The target was the Spaetzle domain-containing protein of Lymnaea stagnalis.

Target sequence: MECCPSETHYIHPRAGISRGGWLLEIYRDERTMQKFYQTACKDDVRDQPCHYIKHEYQPASRCVQRFSYVYAFVRFFNVSENFRLDYIRVKSSCSCELDLTLQDEIELH

Starting nanobody (VHH), numbered sequentially along the chain: QVQLVETGGGLVQAGGSLRLSCAASGSTSNIDAMGWFRQAPGKEREFVATIGGYDGGTYYADSVKGRFTISRDNGKNMVYLQMHSLKPEDTAIYYCAALGDDEDDEGDSSLYWGQGTQVTVSS

All structures and outcomes here were computed predictions, and no binding was measured.

The first round modeled D32K, E106D and S109G, which together appeared to impair binding severely. In the starting binder, D32 of CDR1 lay at the edge of target I17, R89 and K91, while in CDR3, E106 grazed target Y10 to H12 and S109 rested against target P13. The variant could not be placed reliably. A lysine near two basic residues may have been repelled, and glycine may have loosened the loop. The starting design remained the running best.

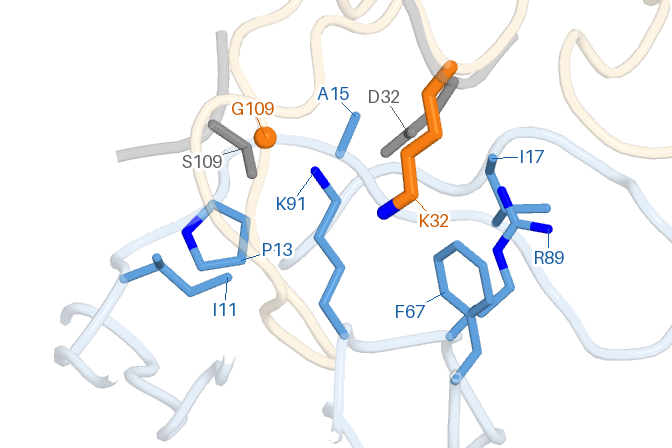
D32K and S109G overlaid on the earlier pose near target P13, I17, R89 and K91, with old side chains gray, new ones orange and target residues blue. Throughout, dashed lines are the polar contacts of just the one model drawn; the text counts only contacts that most of the models share.

With D32V, G107H and D108Y in place, predicted binding was weaker than for the running best. Binder D108 had leaned on target H12 and hydrogen-bonded to it, whereas D32 and G107 made only marginal contact. No dependable pose emerged, so losing that bond, or the acid near target R89 and K91, was only a possible cause.

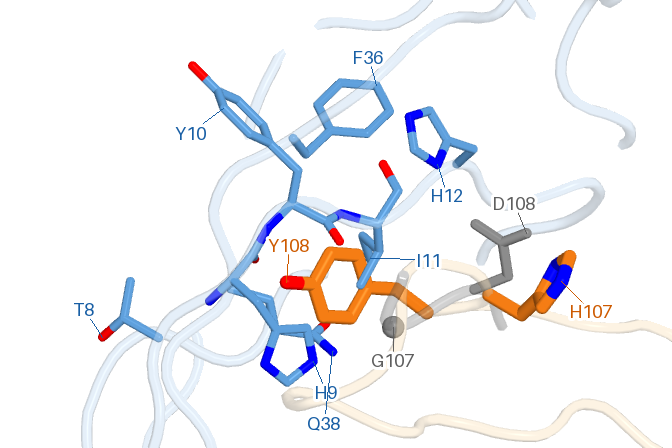
G107H and D108Y overlaid on the earlier pose, beside target H9, Y10, I11 and H12.

Following L99F, E103Q and G107A, the target was expected to be bound less well than by the running best. Neutralizing binder E103 should have eased repulsion from target E7 and D43. However, binder L99 had nestled against target A15, G16, I17 and L23, where a rigid ring may not have fitted. The variant's placement was too uncertain to check either idea.

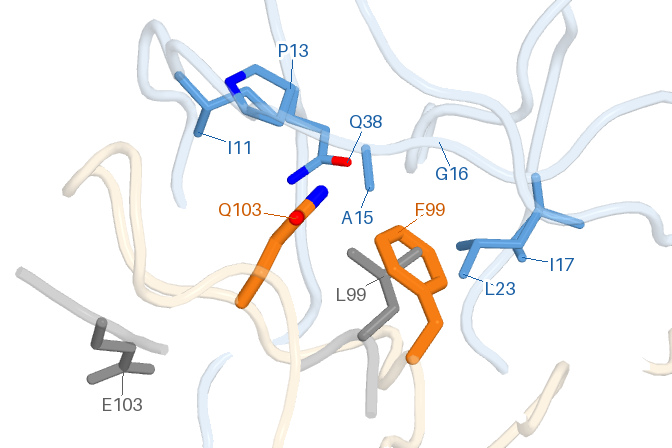
L99F and E103Q, with target A15, G16, I17, L23 and Q38.

After D32N, L99V and E103D, the modeled complex showed impaired binding. Valine shortened the binder's reach toward the nonpolar patch around target I17, asparagine removed a charge near target K91, and aspartate retained an acid where E103 had faced target acids. Any of these could have mattered, but there was no trustworthy pose to distinguish them.

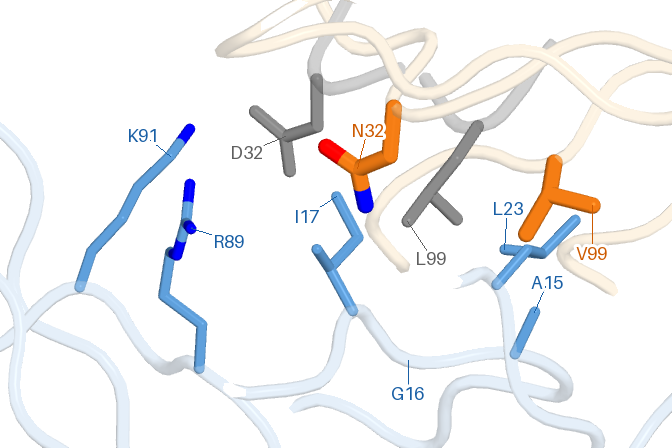
L99V and D32N, with target A15, G16, I17, L23, R89 and K91.

With G52L, D102E and G107H, the binder was predicted to hold the target far more tightly. Neither G52 in CDR2 nor D102 in CDR3 had kept a steady contact. Now L52 packed against target I17, and E102, one methylene longer than aspartate, reached a salt bridge with target R14. Binder H107 settled on target H9, and binder Y54 gained a hydrogen bond to target K91, although binder D101 lost its salt bridge there.

Extending side chains toward unused surface plausibly drove the gain, but no single substitution could be credited. All three were carried forward in the new running best.

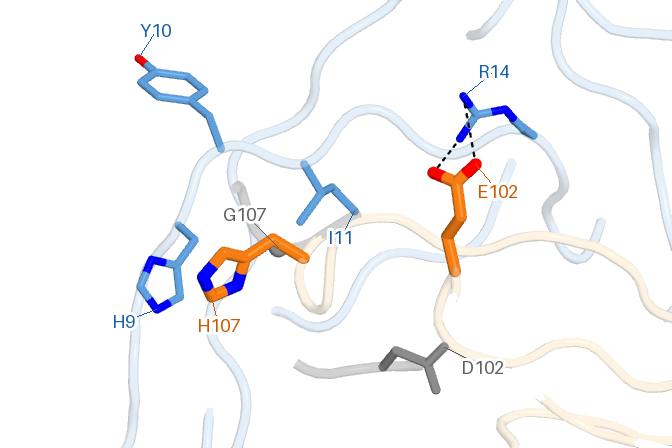
G107H and D102E, with target H9, Y10, I11 and R14.

The variant carrying Y54R, L99P and S110K was predicted to associate with the target far less readily than the running best. Binder Y54 had lain against target R46, Q65, F67 and K91. Arginine traded that seat for a salt bridge with target D47, close to the like charge of target R62. Proline at 99 touched target L23 instead of A15 to I17, and lysine at 110 met target R14, which lost its bridge to binder E102. One new ion pair apparently could not repay so much disruption.

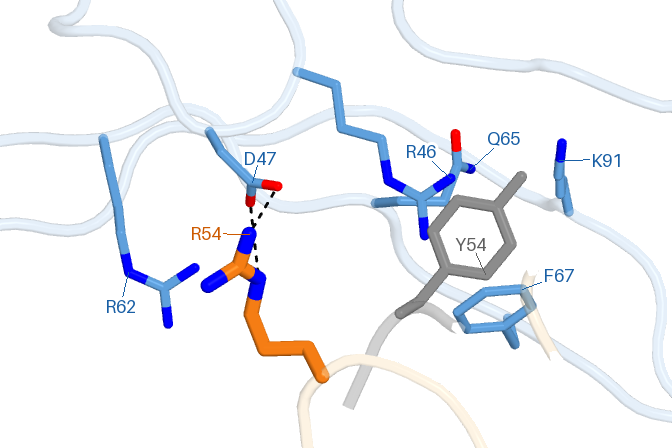
Y54R among target R46, D47, R62, Q65, F67 and K91.

The next round modeled T50I, Y54S and L111V, which appeared to weaken binding greatly. Binder T50 in CDR2 had hydrogen-bonded to the backbone of target G21, something an isoleucine side chain cannot do. Serine removed the ring at 54, and valine shortened a CDR3 side chain that had covered target L23 and F77. Three separate contacts were probably compromised, though the model settled on no clear pose.

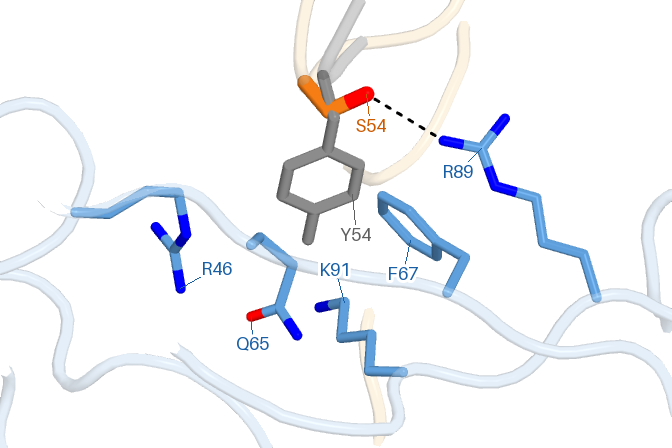
Y54S, with target R46, Q65, F67, R89 and K91.

With N30K, H107L and D108Q in place, computed binding was about the same as for the running best. Binder position 30 in CDR1 exchanged a hydrogen bond to target R46 for a salt bridge with target D43. Leucine at 107 spread across target H9, I11 and H12, while glutamine at 108 replaced a salt bridge to target R28 with hydrogen bonds to R14 and R28. The exchanges seemed to balance, and none was kept.

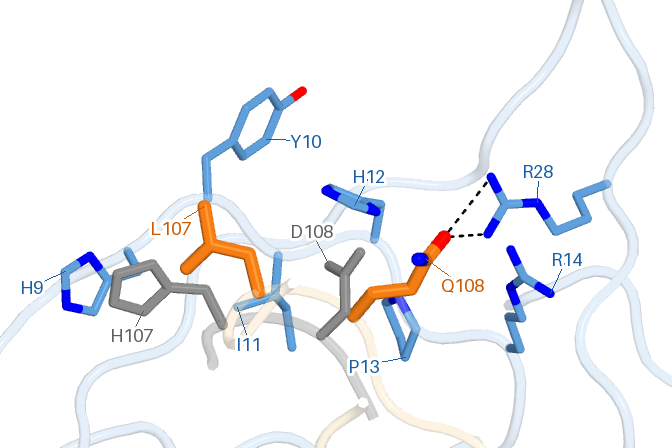
D108Q and H107L, with target H9, I11, H12, R14 and R28.

Following L99V, D108Q and S109V, the target was expected to be bound more weakly than by the running best. Valine at 99 touched target A15 and L23 but no longer G16 or I17. This time glutamine at 108 only brushed target H12 and R14, so its contacts evidently depended on its neighbors. Valine at 109 gained packing against target P13 but lost serine's hydrogen bond to the A15 backbone. The losses presumably outweighed the gains.

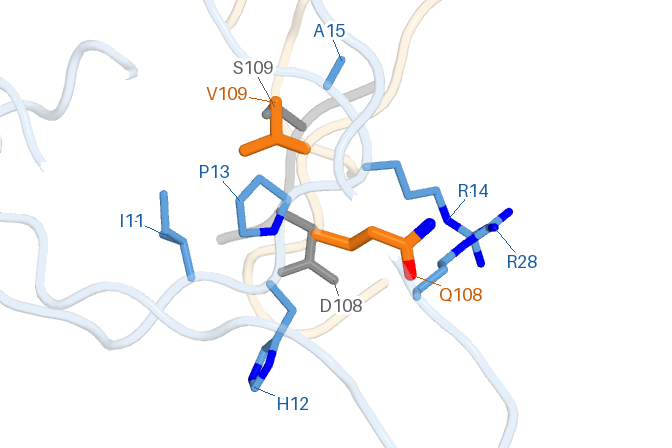
S109V and D108Q, with target H12, P13, R14, A15 and R28.

After N30Y, Y59M and S110P, the modeled complex showed sharply impaired binding. Tyrosine at 30 touched target R46 without asparagine's hydrogen bond, methionine at 59 in CDR2 still covered target G20 and G21 and added W22, and proline at 110 gave up a faint contact. These modest changes did not explain so large a drop. Proline may have distorted CDR3, and binder T50 also lost its bond to target G21.

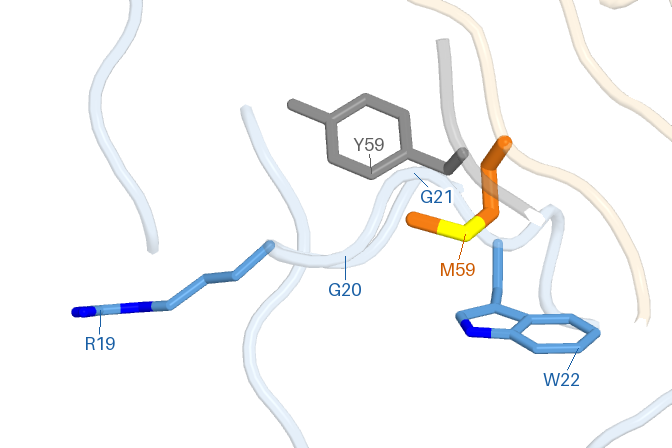
Y59M beside target R19, G20, G21 and W22.

With T50F, E102W and S109W, the binder was predicted to hold the target far less tightly. Phenylalanine at 50 still touched target L23 but could not bond to G21. Tryptophan at 102 forfeited the salt bridge to target R14, and tryptophan at 109 lost the hydrogen bonds to the target backbone at R14 and A15. The whole binder shifted, suggesting that these bulky rings could not all be accommodated.

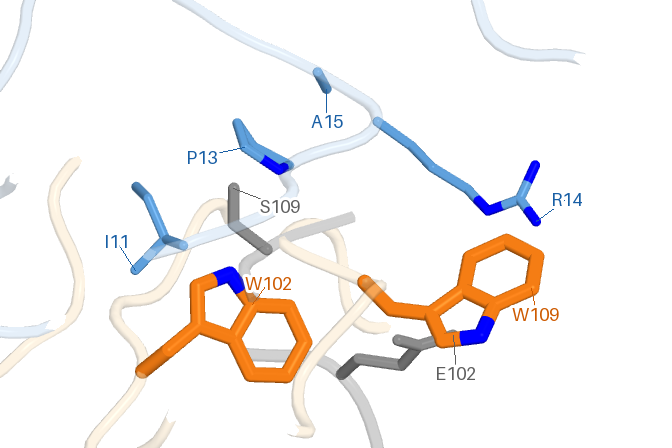
S109W and E102W, with target I11, P13, R14 and A15.

The variant carrying T50Q, H107Q and L111W was computed to associate much less readily than the running best. The replaced residues had contacted target G21 and L23, H9, and L23 and F77, respectively. Larger side chains at both 50 and 111 might have crowded target L23, but no reliable pose was available to confirm it.

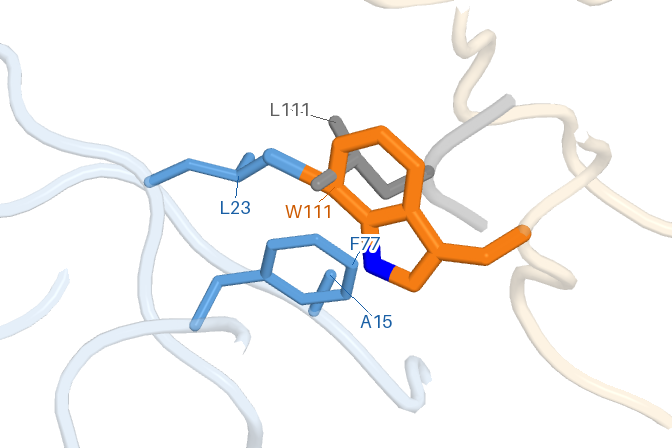
L111W, with target A15, L23 and F77.

The next round modeled D55T, S109G and S110E, which appeared to impair binding. Threonine at 55 removed a CDR2 salt bridge to target R89. Glycine at 109 kept the backbone pairing with target R14 but lost the bond to A15. Binder E110 formed a salt bridge with target R14 while binder E102 lost its own, so the added acid seemed merely to take over an existing partner.

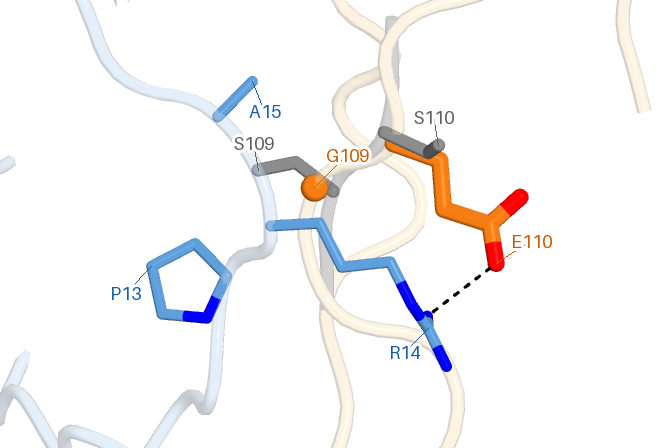
S109G and S110E beside target P13, R14 and A15.

With D32R, Y54L and L111F in place, predicted binding was far weaker than for the running best. Target K91 had been held by a salt bridge from binder D32 and a hydrogen bond from binder Y54. Reversing the charge of one and removing the hydroxyl and ring of the other probably undid both. The variant's pose was uncertain, leaving open how phenylalanine at 111 suited target L23 and F77.

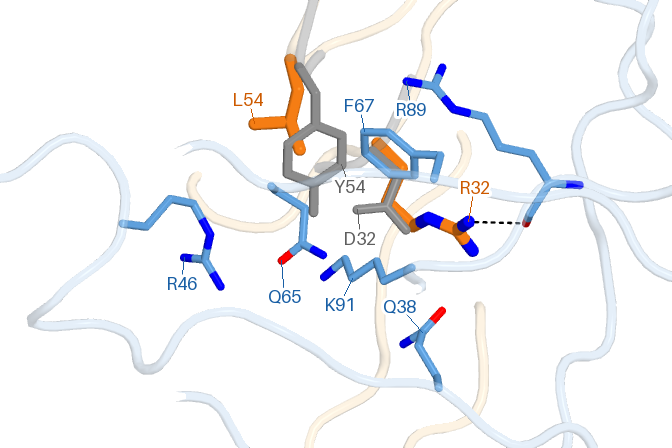
Y54L and D32R, with target R46, Q65, F67, R89 and K91.

Following D32Y, T50Y and S109M, the target was expected to be bound much more poorly than by the running best. Each substitution replaced a small polar side chain with a defined target partner: K91 for D32, the G21 backbone for T50 and the A15 backbone for S109. The larger replacements were unlikely to reproduce those bonds, and no convincing pose was found.

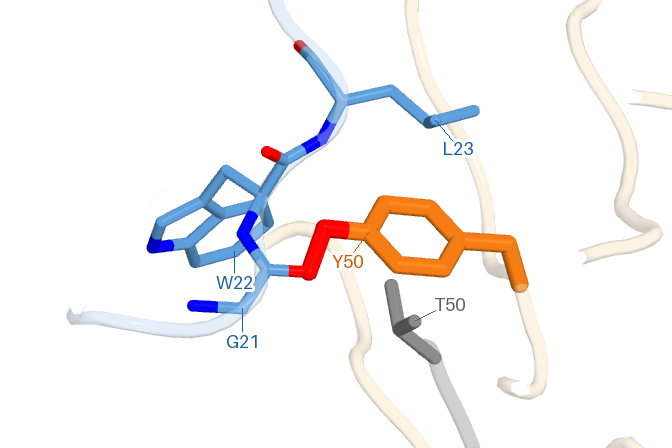
T50Y beside target G21, W22 and L23.

After S29A, A97Y and D108E, the modeled complex showed essentially unchanged binding. Binder position 29 only skimmed target R46 either way. Tyrosine at 97, at the base of CDR3, reached target L23, while glutamate at 108 lost the aspartate's contacts with target H12 and R28. The new packing and a restored bridge from binder D101 to target K91 may have offset this and further losses at binder L52 and E102. These substitutions were not kept.

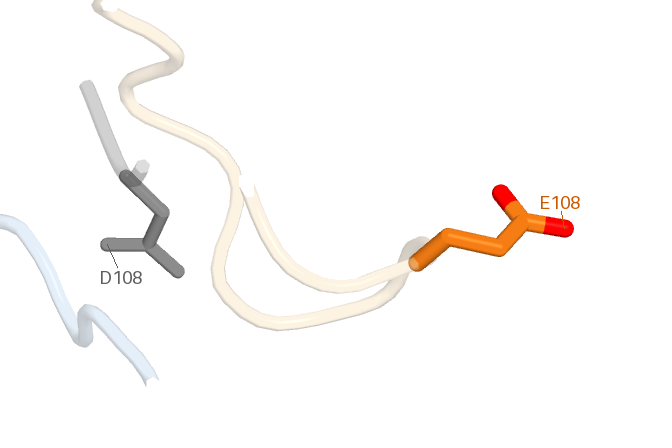
D108E, with the earlier binder overlaid on the new pose and no target residue near enough to draw.

With D108T, S109Y and L111M, the binder was predicted to hold the target more tightly. Threonine at 108 left target H12 and R28 to rest against R14. Tyrosine at 109 packed against target I11 and P13, paired its backbone with R14 and A15, and hydrogen-bonded to Q38 and K91. A ring tipped with a hydroxyl may have suited this mixed surface better than the glycine, valine, tryptophan or methionine tried earlier. Flexible methionine at 111 retained target L23 and F77 and added A15. The three substitutions were carried forward together, their separate contributions unresolved.

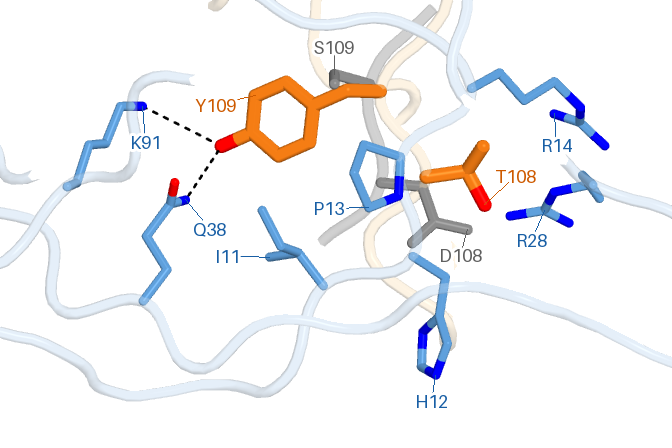
S109Y and D108T, with target I11, H12, P13, R14, R28, Q38 and K91.

The best design overall combined G52L, D102E, G107H, D108T, S109Y and L111M. It was predicted to bind far better than the start, with moderate confidence in the modeled interface.

Its sequence: QVQLVETGGGLVQAGGSLRLSCAASGSTSNIDAMGWFRQAPGKEREFVATILGYDGGTYYADSVKGRFTISRDNGKNMVYLQMHSLKPEDTAIYYCAALGDEEDDEHTYSMYWGQGTQVTVSS

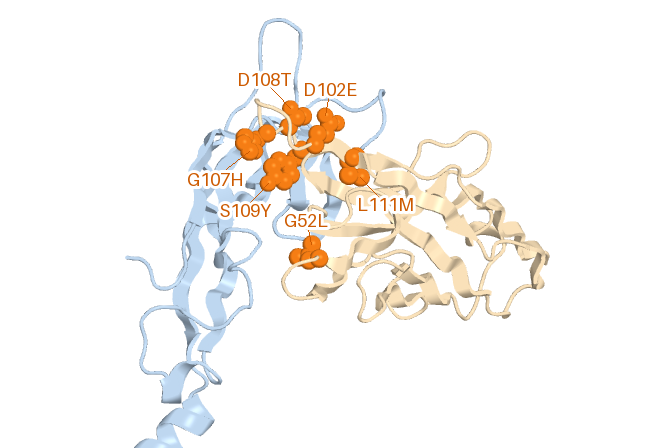
The whole final complex, with the target pale blue, the binder pale orange and side chains that differ from the start as orange spheres.

Taken together, the predictions favored a binder that covered target A15 to I17, W22, L23 and F77 with nonpolar side chains: A33, L52, L99 and M111, supported by framework F37, F47 and W113. They also favored a CDR3 that paired its backbone with target H12, R14 and A15, with histidine at 107 and tyrosine at 109 adding packing. Binder position 108 was more forgiving, and although glutamate at 102 was retained, its salt bridge was not among the final contacts.

On the polar side, the predictions favored acids at binder 32 and 55 facing target K91 and R89, tyrosine at 54 for both packing and hydrogen bonding, and a small hydroxyl-bearing threonine at 50 beside the target G21 backbone. They disfavored designs that removed the acid at 32, enlarged 50, replaced Y54 or L99, put valine or an aromatic ring at 111, or introduced proline at 99 or 110. Because substitutions always came in groups, each of these preferences remained an inference from combinations.